# Fitting a minibinder to a Nudix hydrolase domain

Let's begin with an aspartate. It is the only helical residue in a binding site otherwise made of strand and loops, and it belongs to our target, a Nudix hydrolase domain-containing protein from Pseudomonadota. Every structure and every verdict on binding here comes from computation rather than experiment.

Here is the target: MASSTPESAVPAARPRVAVAAVVMRGTQVLLVGSCRSGVEGYWGFPGGKLEFGETLFQAAERELLEETGVEAVAREVLTAVDVLVGGAVRPRAHFVLIATLCDYLSGEPVAADDAESAGWFPFERLDSLPLHPDVSAIVELARQRSS

And here is our starting minibinder, 94 residues long: SEKEIKVPAFFKAKKNGRPVTVFAPILLKQKDDSDDLEVEPVDGAGPGGISREELILILESIAEQYEKNPEALGLTPEQMQKIRDLLERLRRQQ

Here is the predicted structure of the unmutated complex.
Amino acid sequence: MASSTPESAVPAARPRVAVAAVVMRGTQVLLVGSCRSGVEGYWGFPGGKLEFGETLFQAAERELLEETGVEAVAREVLTAVDVLVGGAVRPRAHFVLIATLCDYLSGEPVAADDAESAGWFPFERLDSLPLHPDVSAIVELARQRSS
Amino acid sequence: SEKEIKVPAFFKAKKNGRPVTVFAPILLKQKDDSDDLEVEPVDGAGPGGISREELILILESIAEQYEKNPEALGLTPEQMQKIRDLLERLRRQQ
């Protein structure tokens, strides 16, 4: 039954789990861009919320395929990051973002419409993009784990 | 409308000395012939707004990121100067 007044019965805010898929090919990393609520998008890893009953690796592979058409195998957890929405002092939401290292198998990212895009970016271009602030550090960690 | 500055506000911050990532997209609006900026959350006109304390932290982080990589934020130098002026005024009223 769809609730008509969820705001009046809102339970205490709970952290949610999100998963990111870190996919490298040669000297490039796969990033997606988005436009959210009238804000020009940041580039970041493909990813999304963990679904009930899904493993972290399944979620990473699923979101990667859904958002980009790229196939990869998630192999290990790189790190976890607290993402606070609405501010650090009194956040409105909290995501625990689990970054996973994924081995590229196949596929070329499909360019999205104006609101969404995907592509391979050389590592040296990362400093020139509007990036999710954890991207550069996570890419460096991924590169170290792949050598 | 042309006096609106959309700031993605996606940055590293600290909470109790520990690093966190903050996502707080905001819309800065310039009043007609004033240099003052008003702040709104991007998600609409919900009540509550952004506290002075939180806004100072957000603007400080934006300024720091701009100094490190001016092109990453999509802000012009003029827009950044208006943000710095706002930050300075907010700090003085504490």

Our aspartate is Asp134. The site also includes a strand from Val81 to Val85, the loop that follows it through Pro91, and another loop carrying Val39 and Tyr42. The binder pairs its third strand with that target strand, backbone to backbone. Each trial makes one replacement in the best design so far, which we'll call the template.

## Trial 1: Val20Tyr

Binder Val20, on the pairing strand, rests against target Leu84. In the model, Val20Tyr renders the binder less sticky toward the target. No reliable pose emerges, so we can only infer that the aromatic ring is too bulky here. We keep valine.

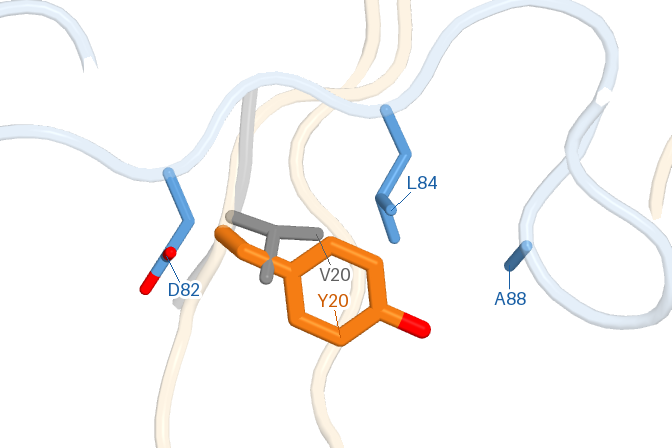
Val20Tyr near target Asp82, Leu84 and Ala88, with the old side chain in gray, the new one in orange and the target's residues in blue. Throughout, dashed lines are the polar contacts of just the one model drawn; the text goes by what most predictions agree on, which may be fewer bonds.

## Trial 2: Val20Ala

Now we trim that valine beside Leu84 to a methyl group. If you make Val20Ala, predicted binding stays about where it was. Alanine still reaches Leu84, which suggests that a small nonpolar contact is enough. The template doesn't change.

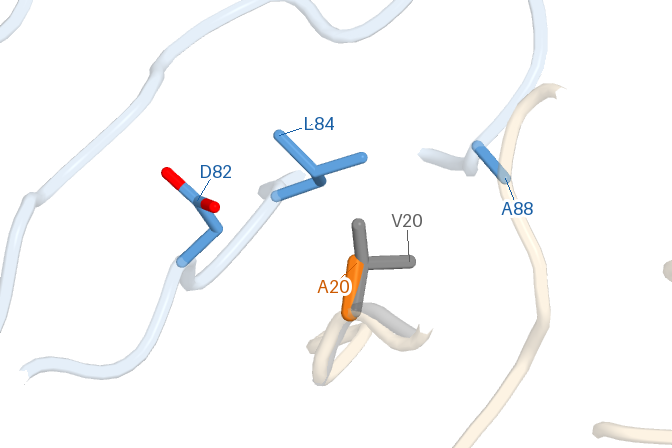
Val20Ala with target Asp82, Leu84 and Ala88.

## Trial 3: Val20Asn

Next we offer Leu84 a polar amide, close to valine in size. Val20Asn leaves the binder's predicted hold far looser than the template's. The model finds no convincing placement. An amide needs hydrogen-bond partners, which a leucine side chain cannot supply, and that may be the trouble. Valine stays.

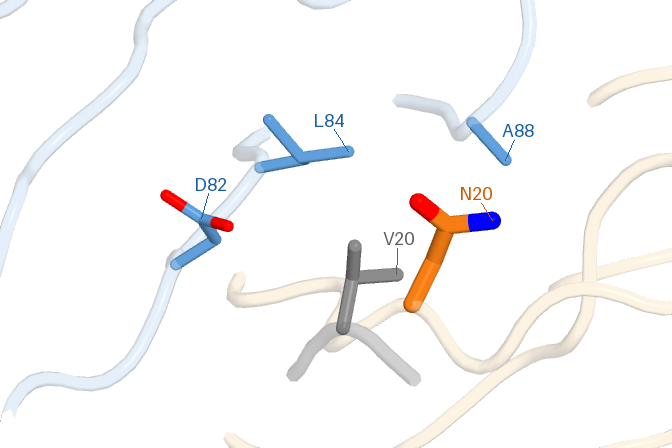
Val20Asn with target Asp82, Leu84 and Ala88.

## Trial 4: Thr21Ile

One step along, binder Thr21 makes backbone hydrogen bonds with target Asp82 and Leu84, touches Val83 and Pro133, and hydrogen-bonds to Asp134. In the prediction, Thr21Ile makes the binder neither noticeably more nor less sticky.

Isoleucine preserves the strand pairing and lies against Val81, Val83, Pro133 and Asp134, but the hydrogen bond to Asp134 goes. Elsewhere, binder Lys12, Ala24 and Glu54 lose their packing with Pro133, Gly86 and Val89, respectively. The gains and losses seem to cancel, and we keep threonine.

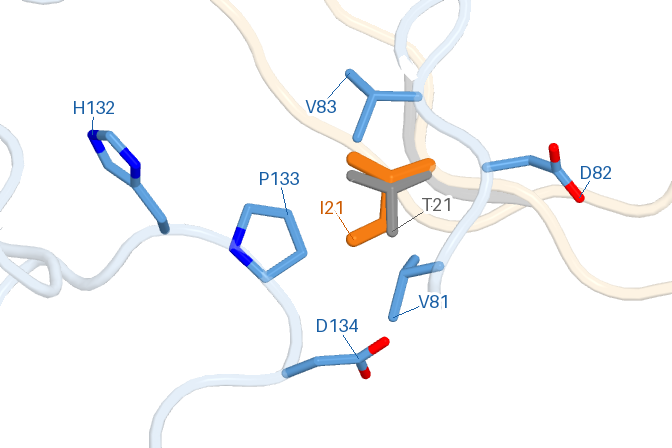
Thr21Ile among target Val81, Asp82, Val83, His132, Pro133 and Asp134.

## Trial 5: Phe10Leu

On the binder's second strand, Phe10 nestles against target Tyr42, His132 and Pro133. Make Phe10Leu, and computed binding essentially stays put. Leucine meets the same partners and adds Val39, so this patch apparently accepts a hydrophobic group with or without a ring. Phenylalanine remains in the template.

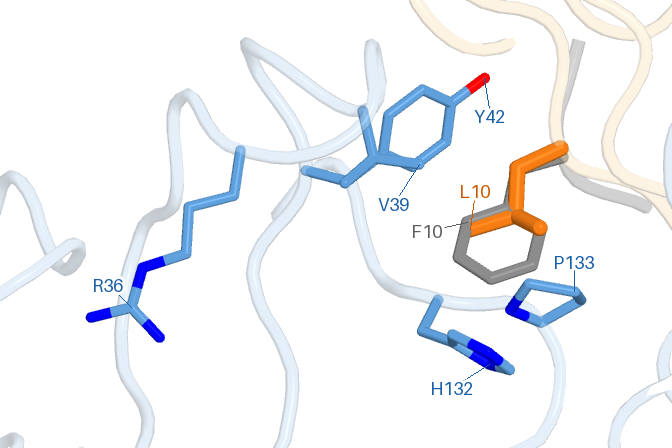
Phe10Leu with target Arg36, Val39, Tyr42, His132 and Pro133.

## Trial 6: Lys15Arg

Farther along that strand, binder Lys15 hydrogen-bonds to the backbone of target Ala88. Lys15Arg tightens the predicted hold relative to the template. Arginine bonds to the backbone of both Ala88 and Val89, probably because its broad guanidinium group can serve neighboring carbonyls at once. This design becomes our template.

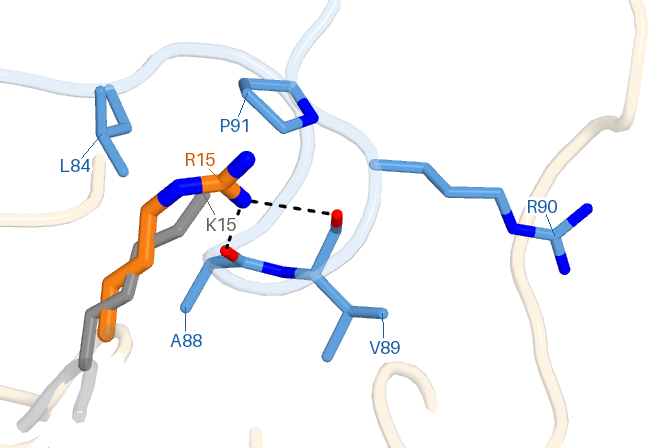
Lys15Arg with target Leu84, Ala88, Val89, Arg90 and Pro91.

## Trial 7: Val20Gln

We return to the binder valine that touches target Leu84, this time with a longer amide. As modelled, Val20Gln renders the binder far less sticky, and no trustworthy pose appears. Taken together, the variants here suggest a position that wants something both small and nonpolar. We keep valine.

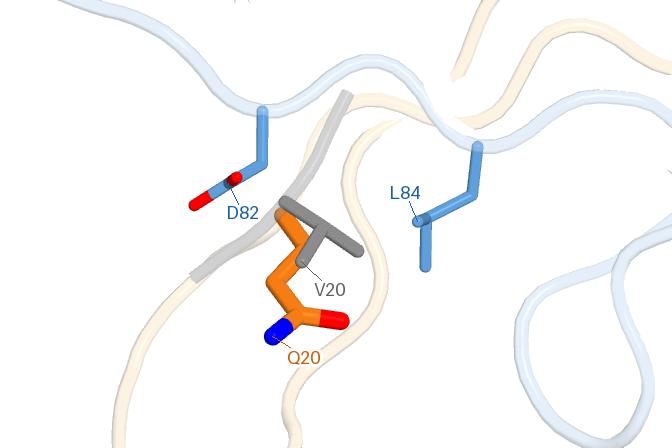
Val20Gln with target Asp82 and Leu84.

## Trial 8: Ala72Glu

In the current template, Ala72 sits in a binder loop and leans on target Pro130. If you make Ala72Glu, expected binding goes down. The glutamate finds no lasting partner on the target. We have plausibly traded a small hydrophobic contact for a charge that prefers water, so alanine stays.

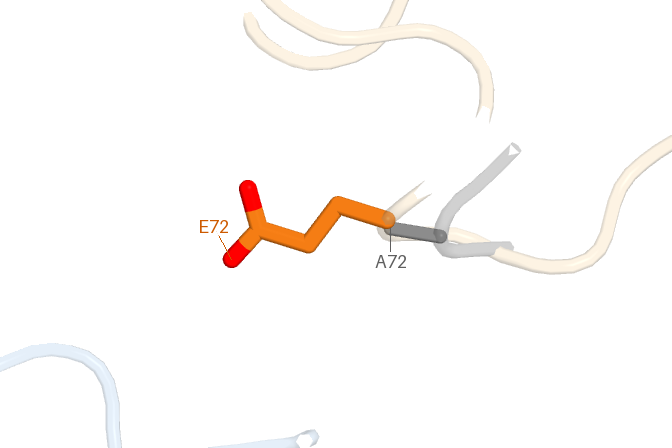
Ala72Glu, with the earlier binder laid onto the new pose.

## Trial 9: Lys12Glu

Here we come back to our aspartate. Binder Lys12, on the second strand, lies against target Pro133 and forms a salt bridge with Asp134. Lys12Glu leaves the modelled hold far looser.

Glutamate keeps neither interaction, and a contact gained between binder Phe23 and target Val85 doesn't compensate. The likely reason is that we have broken an ion pair and set like charges near each other. Lysine stays.

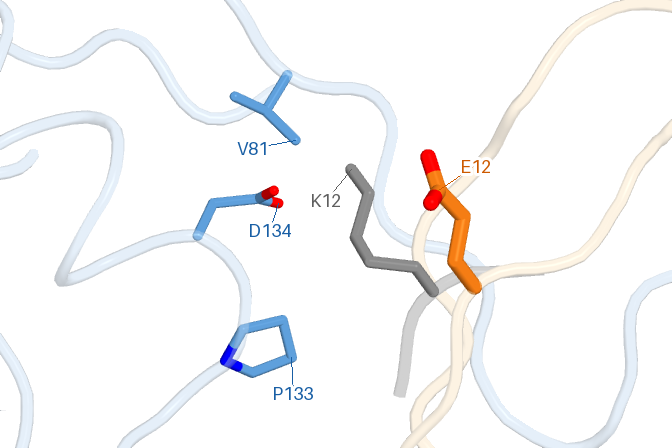
Lys12Glu with target Val81, Pro133 and Asp134.

## Trial 10: Lys12Arg

What about arginine in place of that lysine, facing Pro133 and Asp134? In the model, Lys12Arg leaves the binder about as sticky as before. Both the proline contact and the salt bridge survive, so what seems to matter is a positive charge on a long side chain. The template keeps lysine.

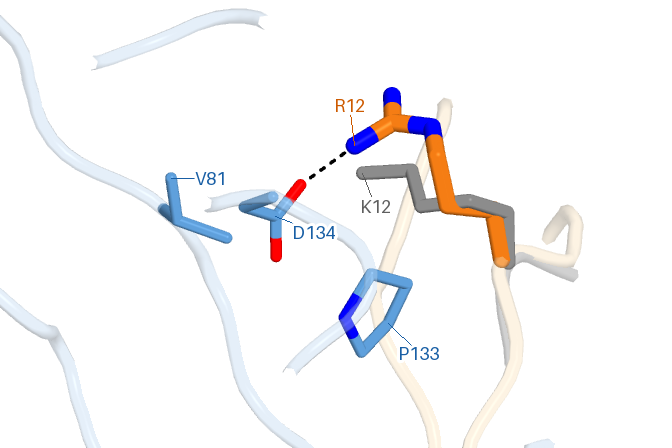
Lys12Arg with target Val81, Pro133 and Asp134.

## Trial 11: Glu54Arg

On the binder's first helix, Glu54 touches target Val89 and Arg90 and hydrogen-bonds to their backbone. Make Glu54Arg, and predicted binding falls sharply.

The binder shifts its pose, and the arginine bonds instead to the backbone of target Leu131. A carboxylate can accept hydrogen bonds from backbone NH groups, whereas arginine's side chain is a donor, so the swap probably removes an anchor on this loop. We discard it.

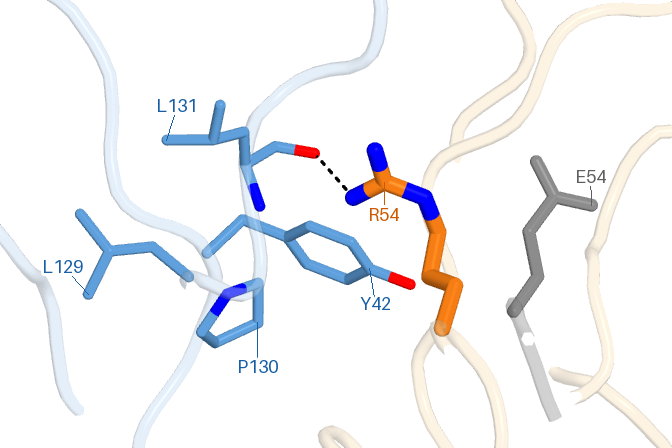
Glu54Arg with target Tyr42, Leu129, Pro130 and Leu131, the earlier binder laid onto the new pose.

## Trial 12: Gln65Asn

Later in the same helix, binder Gln65 just grazes target Tyr42 and Pro130. Gln65Asn leaves the computed hold much as it was. The shorter amide settles against both residues and hydrogen-bonds to Tyr42, so the contacts alone don't explain why nothing improves. We keep glutamine.

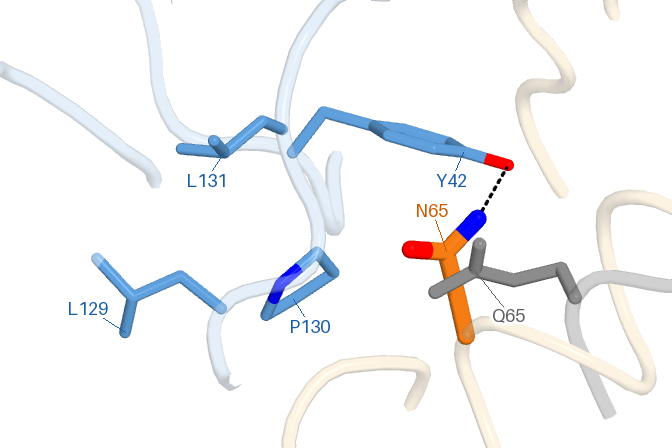
Gln65Asn with target Tyr42, Leu129, Pro130 and Leu131.

## Trial 13: Ser51Pro

Binder Ser51, in the loop leading into that helix, has no persistent contact with the target. In the prediction, Ser51Pro renders the binder stickier.

The proline ring sits against target Val89 and Arg90, and nearby binder Gly49 gains a backbone hydrogen bond to Arg90. Proline adds nonpolar surface and restricts the backbone, and either effect could help seat this loop. We carry it forward alongside Arg15.

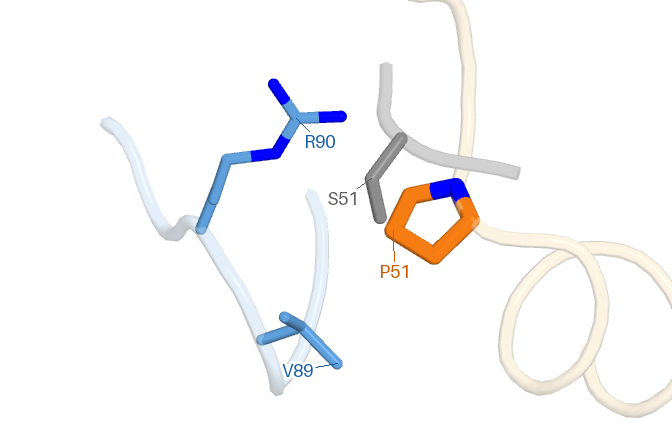
Ser51Pro with target Val89 and Arg90.

## Trial 14: Glu54Asp

In this template, binder Glu54 touches target Gly87, Ala88 and Val89, hydrogen-bonding to the backbone of the latter two. If you make Glu54Asp, predicted binding goes up.

Aspartate lies against Gly87 and Val89 and extends the backbone bonding across Ala88, Val89 and Arg90. Elsewhere, binder Pro25 picks up target Gly38, while binder Pro8 lets go of Val39. The shorter side chain probably presents the same negative charge at a better distance from the loop. Asp54 joins the template.

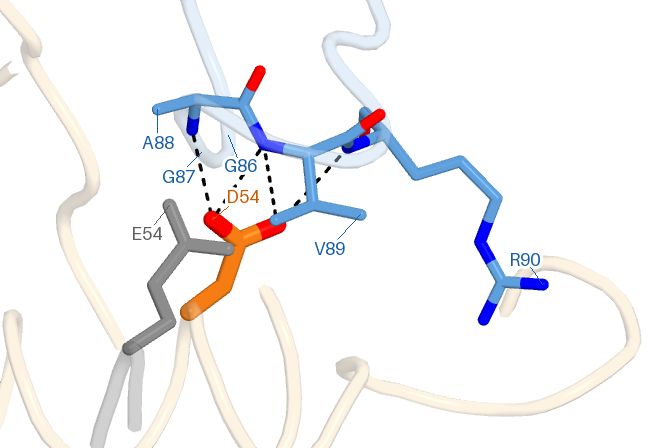
Glu54Asp with target Gly86, Gly87, Ala88, Val89 and Arg90.

## Trial 15: Ala24Asn

Just past the pairing strand, binder Ala24 sits against target Gly86. Ala24Asn leaves the predicted hold far looser than the template's.

Asparagine still touches Gly86 and even hydrogen-bonds to its backbone, so the contacts don't account for the drop. Perhaps a larger polar group is costly so close to the target's main chain. Alanine stays.

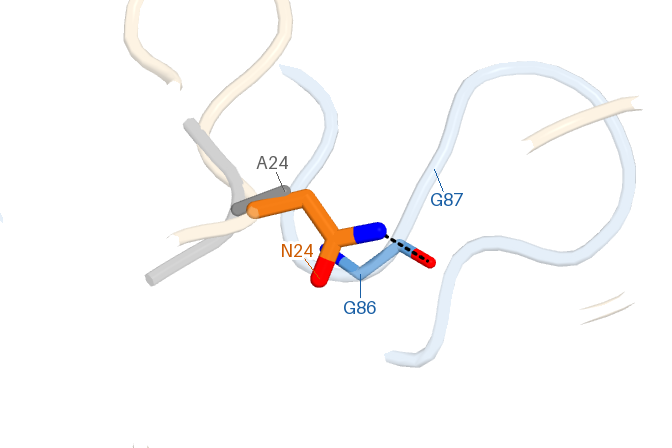
Ala24Asn with target Gly86 and Gly87.

## Lys15Arg, Ser51Pro and Glu54Asp together

Our best design carries these three replacements. Its modelled interface is confident, and it is predicted to bind far better than the starting design.

Here is its sequence: SEKEIKVPAFFKAKRNGRPVTVFAPILLKQKDDSDDLEVEPVDGAGPGGIPREDLILILESIAEQYEKNPEALGLTPEQMQKIRDLLERLRRQQ

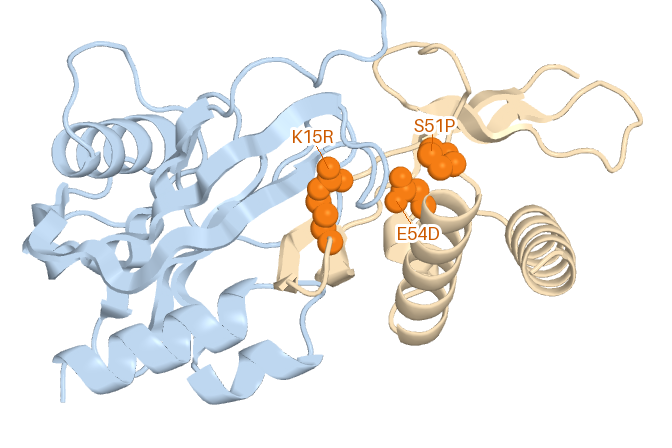
The whole final complex, with the target in pale blue, the binder in pale orange and the side chains that differ from the start as orange spheres.

So what does this target want? The predictions favor a binder built around strand pairing, with binder Thr21 and Phe23 bonding to the backbone of target Asp82, Leu84 and Gly86. Around that core, they favor a small nonpolar residue at binder position 20, threonine or isoleucine at 21, phenylalanine or leucine at 10, and lysine or arginine at 12 to meet Asp134. Binder Asp43 supplies another salt bridge, to target Arg92, though no trial tests it.

All the predicted gains come at the target loop from Gly87 to Pro91. There the models favor arginine at binder position 15 and aspartate at 54 to bond with the backbone, and proline at 51 against Val89 and Arg90.

They disfavor bulk or polarity at binder position 20, reversed charges at 12 or 54, asparagine at 24 and glutamate at 72. And as positions 24 and 65 show us, an extra hydrogen bond alone is no promise of tighter predicted binding.